# Mutations in an antibody Fv modeled against S100-A4

The target was protein S100-A4 from Neognathae.

Target sequence: MACPLEQALAVMVTTFHKYSGKEGDKYKLSKAELKELLNKELPIFGSKQMDEVEFKRLVNDLDHNKDSEVDFKEYACFLACITMGFNEFFKDGPTKQPRKK

Starting Fv, numbered sequentially along each chain: VH: EVQLVESGGGLVQPGGSLRLSCVASGLTSDFYVMSWVRQAPGKGLEWVSAISIRDGGTYYSDSVKGRFTISRDSSMNTLYLQMDSLRVEDTAVYFCARMSFFLRLRKMRVTLGPAYWGQGTLVTVSS VL: QSVVTQPPSVSAAPGQKVTISCSGGSFNIGRNDVSWYQQLPGTAPKLLIYDDDARRSGIPDRFSGSKSGTSATLDITGLQTGDEADYYCGTRDKNHYTAVFGGGTKLTVL

In silico complex, binder last:
Amino acid sequence: MACPLEQALAVMVTTFHKYSGKEGDKYKLSKAELKELLNKELPIFGSKQMDEVEFKRLVNDLDHNKDSEVDFKEYACFLACITMGFNEFFKDGPTKQPRKK
Amino acid sequence: EVQLVESGGGLVQPGGSLRLSCVASGLTSDFYVMSWVRQAPGKGLEWVSAISIRDGGTYYSDSVKGRFTISRDSSMNTLYLQMDSLRVEDTAVYFCARMSFFLRLRKMRVTLGPAYWGQGTLVTVSS
Amino acid sequence: QSVVTQPPSVSAAPGQKVTISCSGGSFNIGRNDVSWYQQLPGTAPKLLIYDDDARRSGIPDRFSGSKSGTSATLDITGLQTGDEADYYCGTRDKNHYTAVFGGGTKLTVL
């Protein structure tokens, strides 16, 4: 994996399967598996930053088909939402240089 | 758990300098923002300064720009506010706050808000 | 002087409802999320509501926020004597890292 963007995509996919493959449906994240994934891989949204009420809200928003689990499509949409949200902060960062047309 | 403890307040004459410290615990990522908010006696909250930990960007209110400098140590555990050319109107309790990211998935956005506050340190600028 | 305004005080009896307004402009409240803070006497502010209407964990549902246009409101129902505090709204006006606070509203529970 030489290219950074290709490696980032590969890591997103392998991370899902690392946590979804532990119990039950190996192709979906249970609530407990999602919590573990956040704590270990995205600690900014882990249990030190997000309490149980906020976490339940997140699961409800992710679980479009209401099966109390998160499939890969929902996980991918979640990561896209985070990426879009953080893009707003990089637009305001001190390293941002104006572009000329 | 995030805990913030400010120190370094005290009595100083106009034109003097003071350095405030905020010791933070429970920081698990460099994706966060720290800020200083002050409150003059009997007055409301006034935002003073912020620093983005990931890229080191610093931001200041117009009332303190050029006089105050926000910084942090290399361990990411301590936030500083260097206050120079102090004025009587800088008299306030200075709070350290940690800005948390909040995910609103149905709105497709991340918001930023001061979820954790210290108890403040008093700065008095008087002759 | 704050560019975001709040009434200086409101009062009501225990069990009643109070509404605290927060008025701004198109470049602050009109474009950005609003947050609400409670400051009990002698303590640091506490975040109650973020992103206009989302309650922080541990905040009872008798606290609710809303936003319309360039105005926001905090509603408190079932007032308790422990709700007596100063309340601030906050928003952004230049970028995500800056903040502007309303002037504050003192709530008295009679």
């Amino acid at each position: 994996m030489a290219c950074p963007l290709e490696q980032a995509l590969a890591v997103m996919v392998t991370t899902f399967h690392k946590y979804s493959g532990k119990e039950g449906d190996k192709y979906k994240l249970s609530k407990a598996e999602l919590k573990e994934l956040l704590n270990k891989e995205l600690p900014i949204f882990g249990s030190k930053q997000m309490d149980e009420v906020e976490f339940k809200r997140l699961v409800n928003d992710l679980d479009h088909n209401k099966d109390s689990e998160v499939d890969f499509k929902e996980y991918a949409c979640f990561l896209a939402c985070i990426t879009m949200g953080f893009n707003e902060f990089f637009k305001d960062g001190p390293t941002k240089q104006p572009r000329k047309k | 758990e995030v805990q913030l403890v400010e120190s370094g307040g005290g009595l100083v004459q106009p034109g003097g300098s003071l350095r405030l410290s905020c010791v933070a615990s429970g920081l698990t990522s460099d994706f966060y923002v720290m800020s200083w908010v002050r409150q003059a006696p009997g007055k409301g909250l006034e935002w003073v300064s912020a620093i983005s930990i990931r890229d080191g960007g610093t931001y200041y209110s117009d009332s303190v720009k050029g006089r105050f400098t926000i910084s942090r140590d290399s361990s990411m555990n301590t936030l500083y506010l260097q206050m120079d050319s102090l004025r009587v109107e800088d008299t306030a309790v200075y709070f350290c706050a940690r800005m948390s990211f909040f995910l609103r998935l149905r709105k497709m956005r991340v918001t930023l808000g001061p979820a954790y506050w210290g108890q403040g340190t008093l700065v008095t600028v008087s002759s | 002087q704050s560019v975001v305004t709040q009434p200086p005080s409101v009062s009501a009896a225990p069990g009643q409802k109070v509404t605290i307004s927060c008025s701004g402009g198109s470049f602050n409240i009109g474009r950005n999320d609003v947050s609400w803070y409670q400051q009990l006497p002698g303590t640091a502010p506490k975040l109650l509501i973020y992103d206009d209407d989302a309650r922080r964990s541990g905040i009872p549902d008798r606290f609710s926020g809303s936003k319309s246009g360039t105005s926001a409101t905090l509603d408190i129902t079932g007032l308790q004597t422990g709700d007596e505090a100063d309340y601030y709204c906050g928003t952004r006006d230049k970028n995500h890292y800056t903040a502007v606070f309303g002037g504050g509203t003192k709530l008295t529970v009679l």

All structures were computed rather than measured, so every effect on binding is a prediction.

## Trial 1: heavy leucine 105 to valine, heavy tyrosine 116 to lysine

Predicted binding was essentially unchanged, and the starting design remained the parent sequence. In CDR-H3, Leu105 had packed against target Leu58, Asp61, Leu62, Phe78 and Cys81. The shorter valine reached only Asp61 and Leu62, and heavy Leu103 also lost target Leu58. Lys116 gave up the tyrosine's marginal contacts with target Lys48 and Gln49.

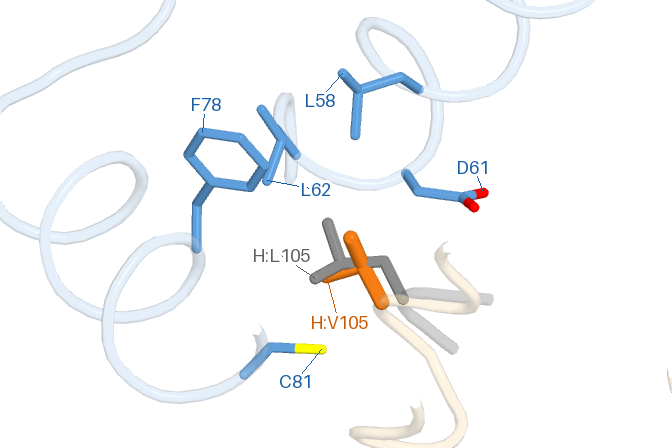
Heavy leucine 105 to valine beside target Leu58, Asp61, Leu62, Phe78 and Cys81, with the old side chain gray, the new one orange and the target blue. Dashes in these pictures mark polar contacts in a single prediction; the text goes by what most predictions agree on, which may be fewer bonds.

## Trial 2: heavy serine 29 to aspartate, heavy leucine 112 to arginine

This pair underperformed in silico and yielded no reliable complex. Ser29 in CDR-H1 had grazed target Ile44, and Leu112 in CDR-H3 had rested on target Phe89. Each mutation put a charge beside a nonpolar residue, so either could have been responsible.

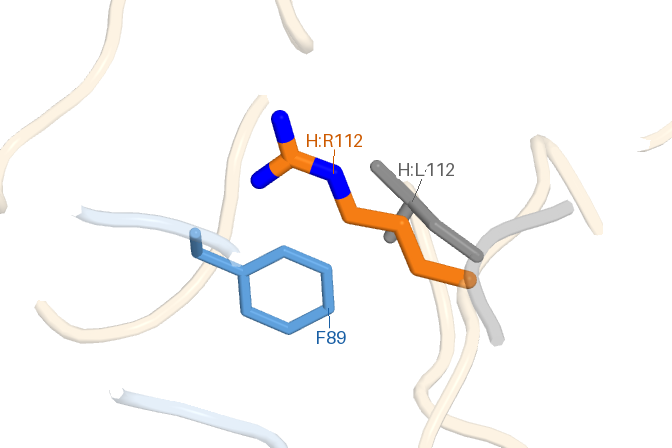
Heavy leucine 112 to arginine, with target Phe89.

## Trial 3: heavy leucine 105 to methionine, heavy tyrosine 116 to isoleucine

The variant performed much like the parent sequence in silico and was not retained. Flexible, nonpolar Met105 preserved the leucine's contacts except target Leu58, which heavy Leu103 again lost too. Ile116 made no stable contact, while heavy Phe31 gained target Phe90. Neither Leu58 packing nor Tyr116 appeared essential.

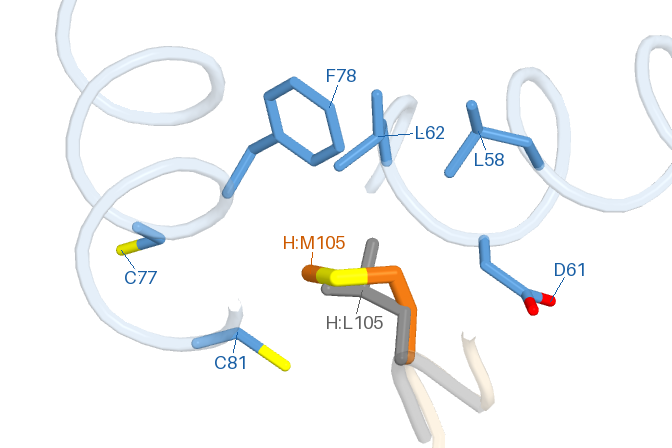
Heavy leucine 105 to methionine, with target Leu58, Asp61, Leu62, Cys77, Phe78 and Cys81.

## Trial 4: heavy tyrosine 32 to glutamine, heavy glycine 56 to isoleucine

These mutations were predicted to strengthen binding, and both entered the parent sequence. Neither original residue had engaged the target consistently. Gln32 in CDR-H1 only brushed target Ile44, but Ile56 in CDR-H2 packed against target Phe90. Heavy Phe31 also reached Phe90, and heavy Ile53 gained target Phe86 and Phe90. Better burial of these rings plausibly explained the gain, although neither mutation was tested alone.

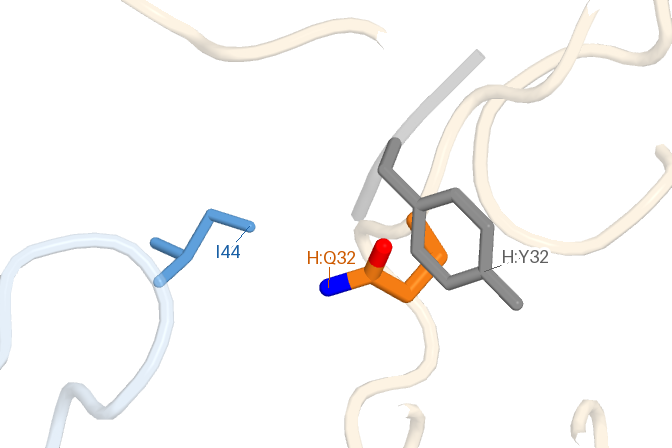
Heavy tyrosine 32 to glutamine, with target Ile44.

## Trial 5: heavy isoleucine 53 to methionine, light histidine 96 to phenylalanine

Together they were predicted to weaken binding. Met53 in CDR-H2 kept target Phe90 but traded Phe86 for Phe89, and heavy Phe31 lost Phe90. In CDR-L3, Phe96 packed on target Glu88 and Phe89 as histidine had, but placed a nonpolar ring beside the glutamate. New contacts with target Pro43 and Glu54 elsewhere evidently did not compensate.

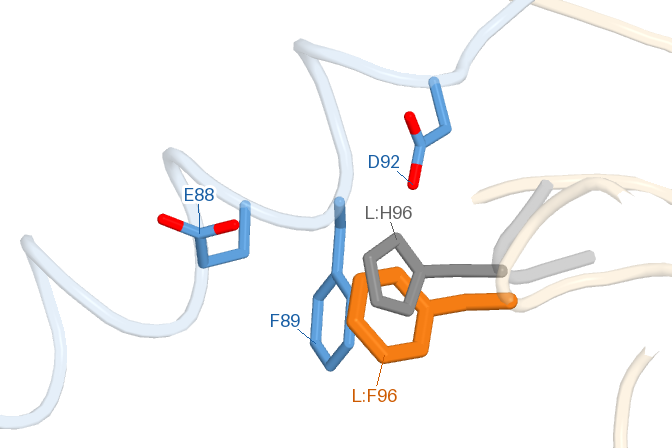
Light histidine 96 to phenylalanine, with target Glu88, Phe89 and Asp92.

## Trial 6: heavy phenylalanine 31 to proline, heavy valine 110 to threonine

The resulting design underperformed in silico. Proline removed the ring's packing against target Ile44, Phe86 and Phe90, and heavy Ile53 lost Phe86. In CDR-H3, Thr110 exchanged valine's contact with target Gly85 for packing on Phe89 and a hydrogen bond to the Cys81 backbone. The lost hydrophobic packing may have outweighed that bond.

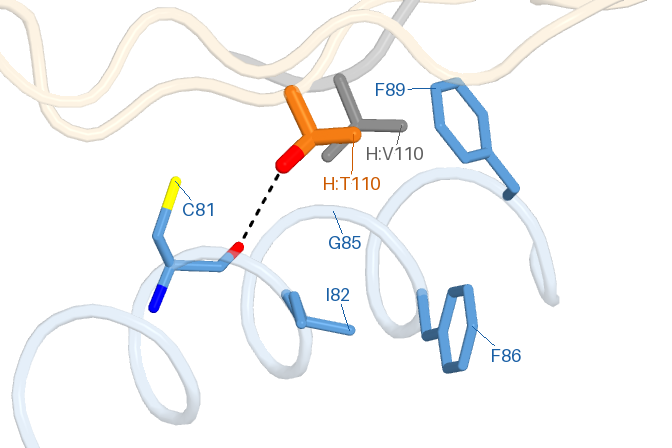
Heavy valine 110 to threonine, with target Cys81, Ile82, Gly85, Phe86 and Phe89.

## Trial 7: heavy arginine 54 to phenylalanine, light lysine 94 to arginine

Weaker binding was predicted for this pair. Position 54 in CDR-H2 only skimmed target Phe90 with either side chain, and light position 94 never formed a steady contact. The effect seemed indirect: heavy Phe31 and Ile53 both lost Phe90, a possible cost despite new contacts with target Phe89 and Asp92 elsewhere.

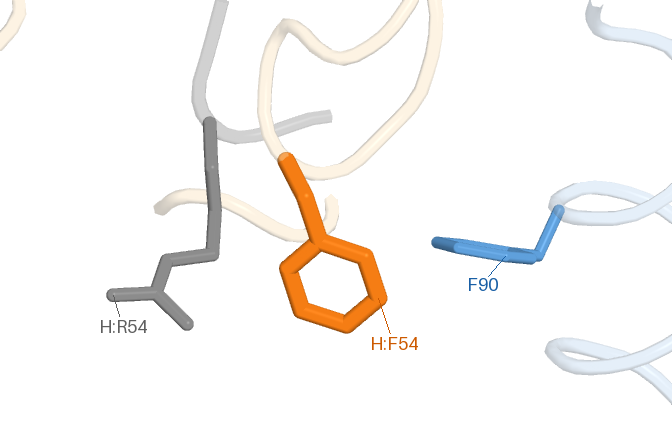
Heavy arginine 54 to phenylalanine, with target Phe90.

## Trial 8: heavy phenylalanine 101 to glycine, light serine 57 to threonine

Predicted binding weakened sharply, and the Fv could not be placed with confidence. Phe101 in CDR-H3 had nestled among target Ile44, Phe45, Phe86 and Phe89, while light Ser57 had hydrogen-bonded to target Asp51. Threonine retained a hydroxyl, so removal of the ring was the likelier cause.

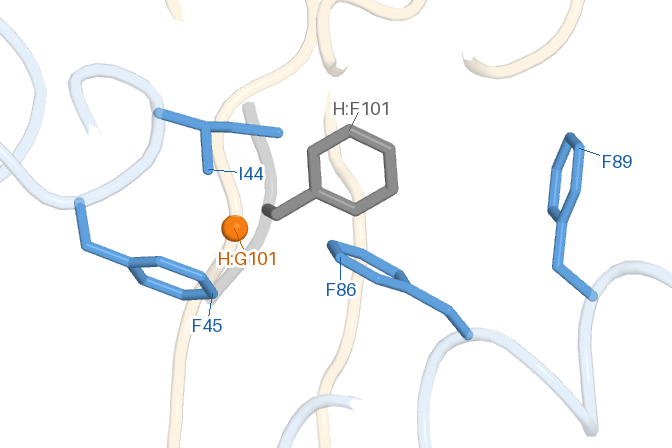
Heavy phenylalanine 101 to glycine, with target Ile44, Phe45, Phe86 and Phe89.

## Trial 9: heavy serine 100 to threonine, heavy phenylalanine 101 to serine

This variant underperformed severely in silico, again without a dependable binding mode. Ser100 had lain only loosely against target Gln49, whereas small, polar Ser101 could hardly fill the phenylalanine's hydrophobic site. With the preceding trial, this implicated heavy Phe101 as an anchor.

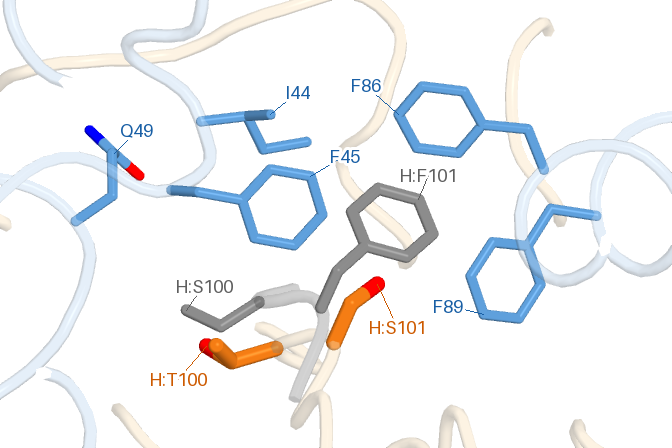
Heavy serine 100 to threonine and phenylalanine 101 to serine, with target Ile44, Phe45, Gln49, Phe86 and Phe89.

## Trial 10: heavy leucine 105 to phenylalanine, light tyrosine 97 to lysine

The combination was predicted to weaken binding. Phe105 swapped target Leu58 for Cys77 and kept the leucine's other contacts. In CDR-L3, Lys97 formed a salt bridge with target Asp92 but abandoned the tyrosine's packing and backbone hydrogen bond at target Phe89. Light His96 lost target Glu88 and Phe89, and heavy Phe31 lost Phe90. Since position 105 had tolerated other nonpolar residues, the light-chain disruption was the stronger suspect.

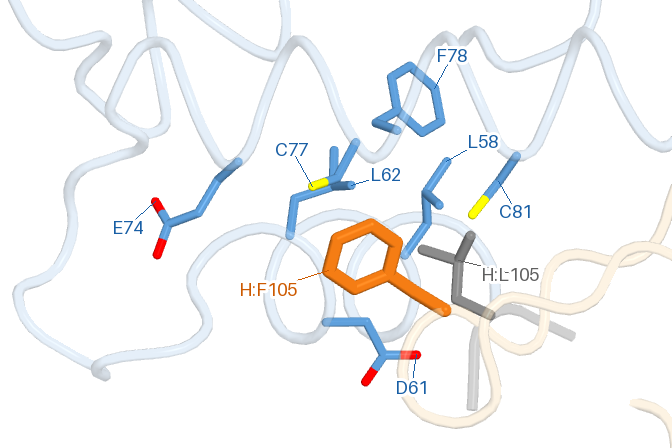
Heavy leucine 105 to phenylalanine, with target Leu58, Asp61, Leu62, Glu74, Cys77, Phe78 and Cys81.

## Trial 11: heavy serine 100 to arginine, heavy valine 110 to leucine

This design outperformed the parent sequence by a wide margin in silico and replaced it. Where serine had only grazed target Gln49, Arg100 packed against Gln49 and Met50, hydrogen-bonded to the Gln49 backbone and formed a salt bridge with Glu54. Leu110 extended beyond valine's contact with target Gly85 to Phe45, Phe86 and Phe89, while heavy Phe101 released Phe45. Both longer side chains appeared to suit their surroundings, but their contributions were not separated.

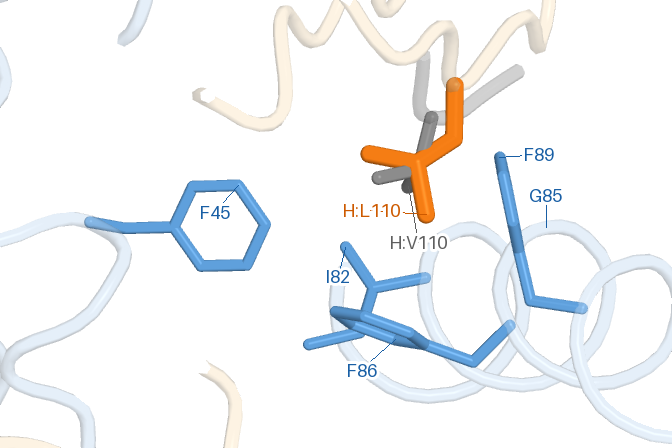
Heavy valine 110 to leucine, with target Phe45, Ile82, Gly85, Phe86 and Phe89.

## Trial 12: heavy leucine 112 to proline, light asparagine 95 to glutamate

The model predicted weaker binding. Pro112 still packed on target Phe89, and neither residue at light position 95 held a steady contact. However, heavy Leu103 lost target Phe45 and Ile82, and heavy Leu110 lost Phe89. Proline's rigid backbone may have distorted CDR-H3, outweighing a new hydrogen bond from heavy Tyr116 to target Gln49.

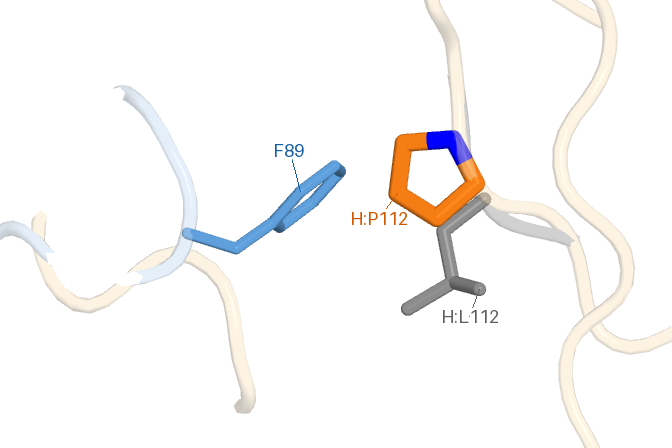
Heavy leucine 112 to proline, with target Phe89.

## Trial 13: heavy leucine 27 to tyrosine, light asparagine 95 to glutamate

Predicted binding held level, so the parent sequence stood. Tyr27 in CDR-H1 kept leucine's packing on target Gln49, hydrogen-bonded to it and reached Pro43 and Lys48. Why this brought no benefit was unclear. Light Glu95 only grazed target Asp92, and its apparent tolerance here pointed toward proline as the liability in trial 12.

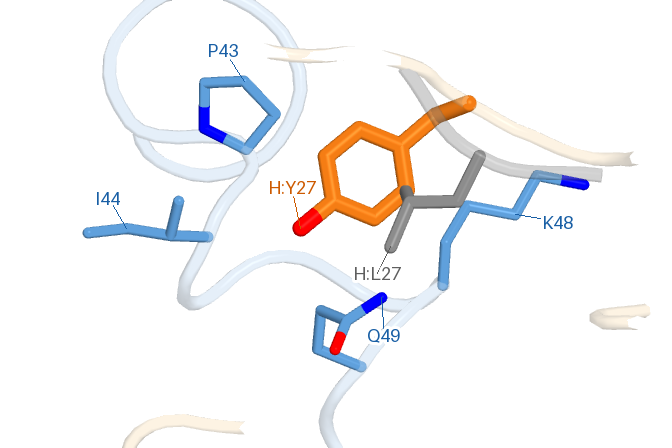
Heavy leucine 27 to tyrosine, with target Pro43, Ile44, Lys48 and Gln49.

## Trial 14: heavy leucine 103 to isoleucine, light tyrosine 97 to asparagine

The pair made little difference in silico and was not carried forward. Ile103 in CDR-H3 kept target Phe45 and Phe78 but exchanged Ile82 for Cys81. Heavy Phe101 and Leu110 lost target Phe89 while gaining Phe45 and Ile82, respectively. Unlike lysine earlier, light Asn97 preserved the packing and backbone hydrogen bond at Phe89, suggesting that these mattered more than an aromatic ring.

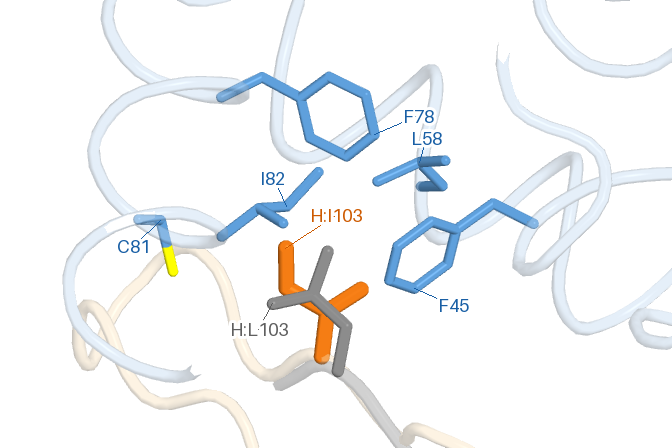
Heavy leucine 103 to isoleucine, with target Phe45, Leu58, Phe78, Cys81 and Ile82.

## Trial 15: heavy isoleucine 53 to methionine, light histidine 96 to phenylalanine

Repeated on the newer parent sequence, these mutations again underperformed in silico. Met53 once more shifted from target Phe86 to Phe89 while keeping Phe90, and light Phe96 retained the histidine's partners. Heavy Phe101 regained target Phe45. The recurring loss of Phe86 packing was one possible cause, but the mutations were never separated.

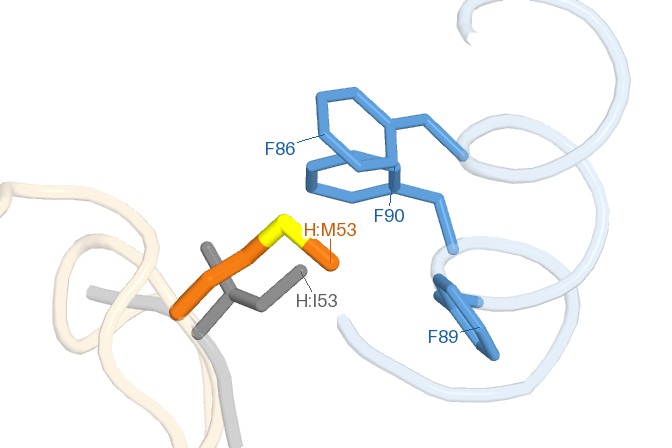
Heavy isoleucine 53 to methionine, with target Phe86, Phe89 and Phe90.

## Final design and target preferences

The best design came from trial 11 and greatly outperformed the start in silico, with a confidently modeled interface. It carried four heavy-chain mutations: tyrosine 32 to glutamine, glycine 56 to isoleucine, serine 100 to arginine and valine 110 to leucine.

Final sequence: VH: EVQLVESGGGLVQPGGSLRLSCVASGLTSDFQVMSWVRQAPGKGLEWVSAISIRDIGTYYSDSVKGRFTISRDSSMNTLYLQMDSLRVEDTAVYFCARMRFFLRLRKMRLTLGPAYWGQGTLVTVSS VL: QSVVTQPPSVSAAPGQKVTISCSGGSFNIGRNDVSWYQQLPGTAPKLLIYDDDARRSGIPDRFSGSKSGTSATLDITGLQTGDEADYYCGTRDKNHYTAVFGGGTKLTVL

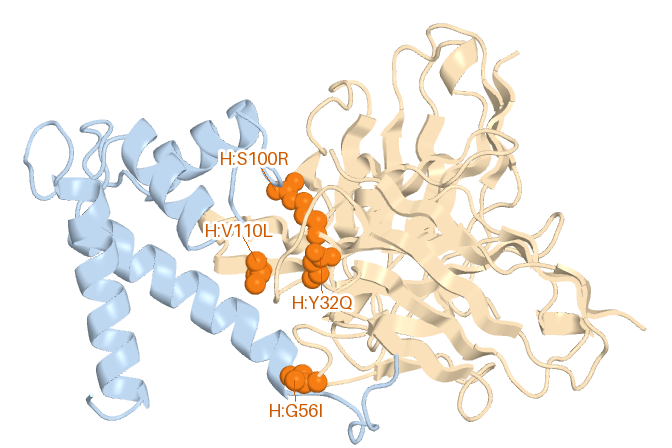
The final complex, with the target pale blue, the binder pale orange and side chains that differ from the start as orange spheres.

The predictions favored hydrophobic coverage of target Phe45, Phe86, Phe89 and Phe90. This came from aromatic rings at heavy 31 and 101, isoleucines at heavy 53 and 56, and leucines at heavy 110 and 112. Near target Phe78 and Cys81, heavy 103 and 105 accepted several nonpolar shapes.

Around this core, the favored design paired heavy Arg100 and Arg106 with target Glu54 and Asp61, respectively. Light Ser57 hydrogen-bonded to target Asp51, light His96 lay against Glu88 and Phe89, and either tyrosine or asparagine at light 97 bonded to the Phe89 backbone.

With the caveat that all mutations were tested in pairs, the predictions argued against small residues at heavy 101, proline at heavy 31 or 112, charges beside the hydrophobic patch, and new polar contacts gained at the expense of packing on the target's phenylalanines.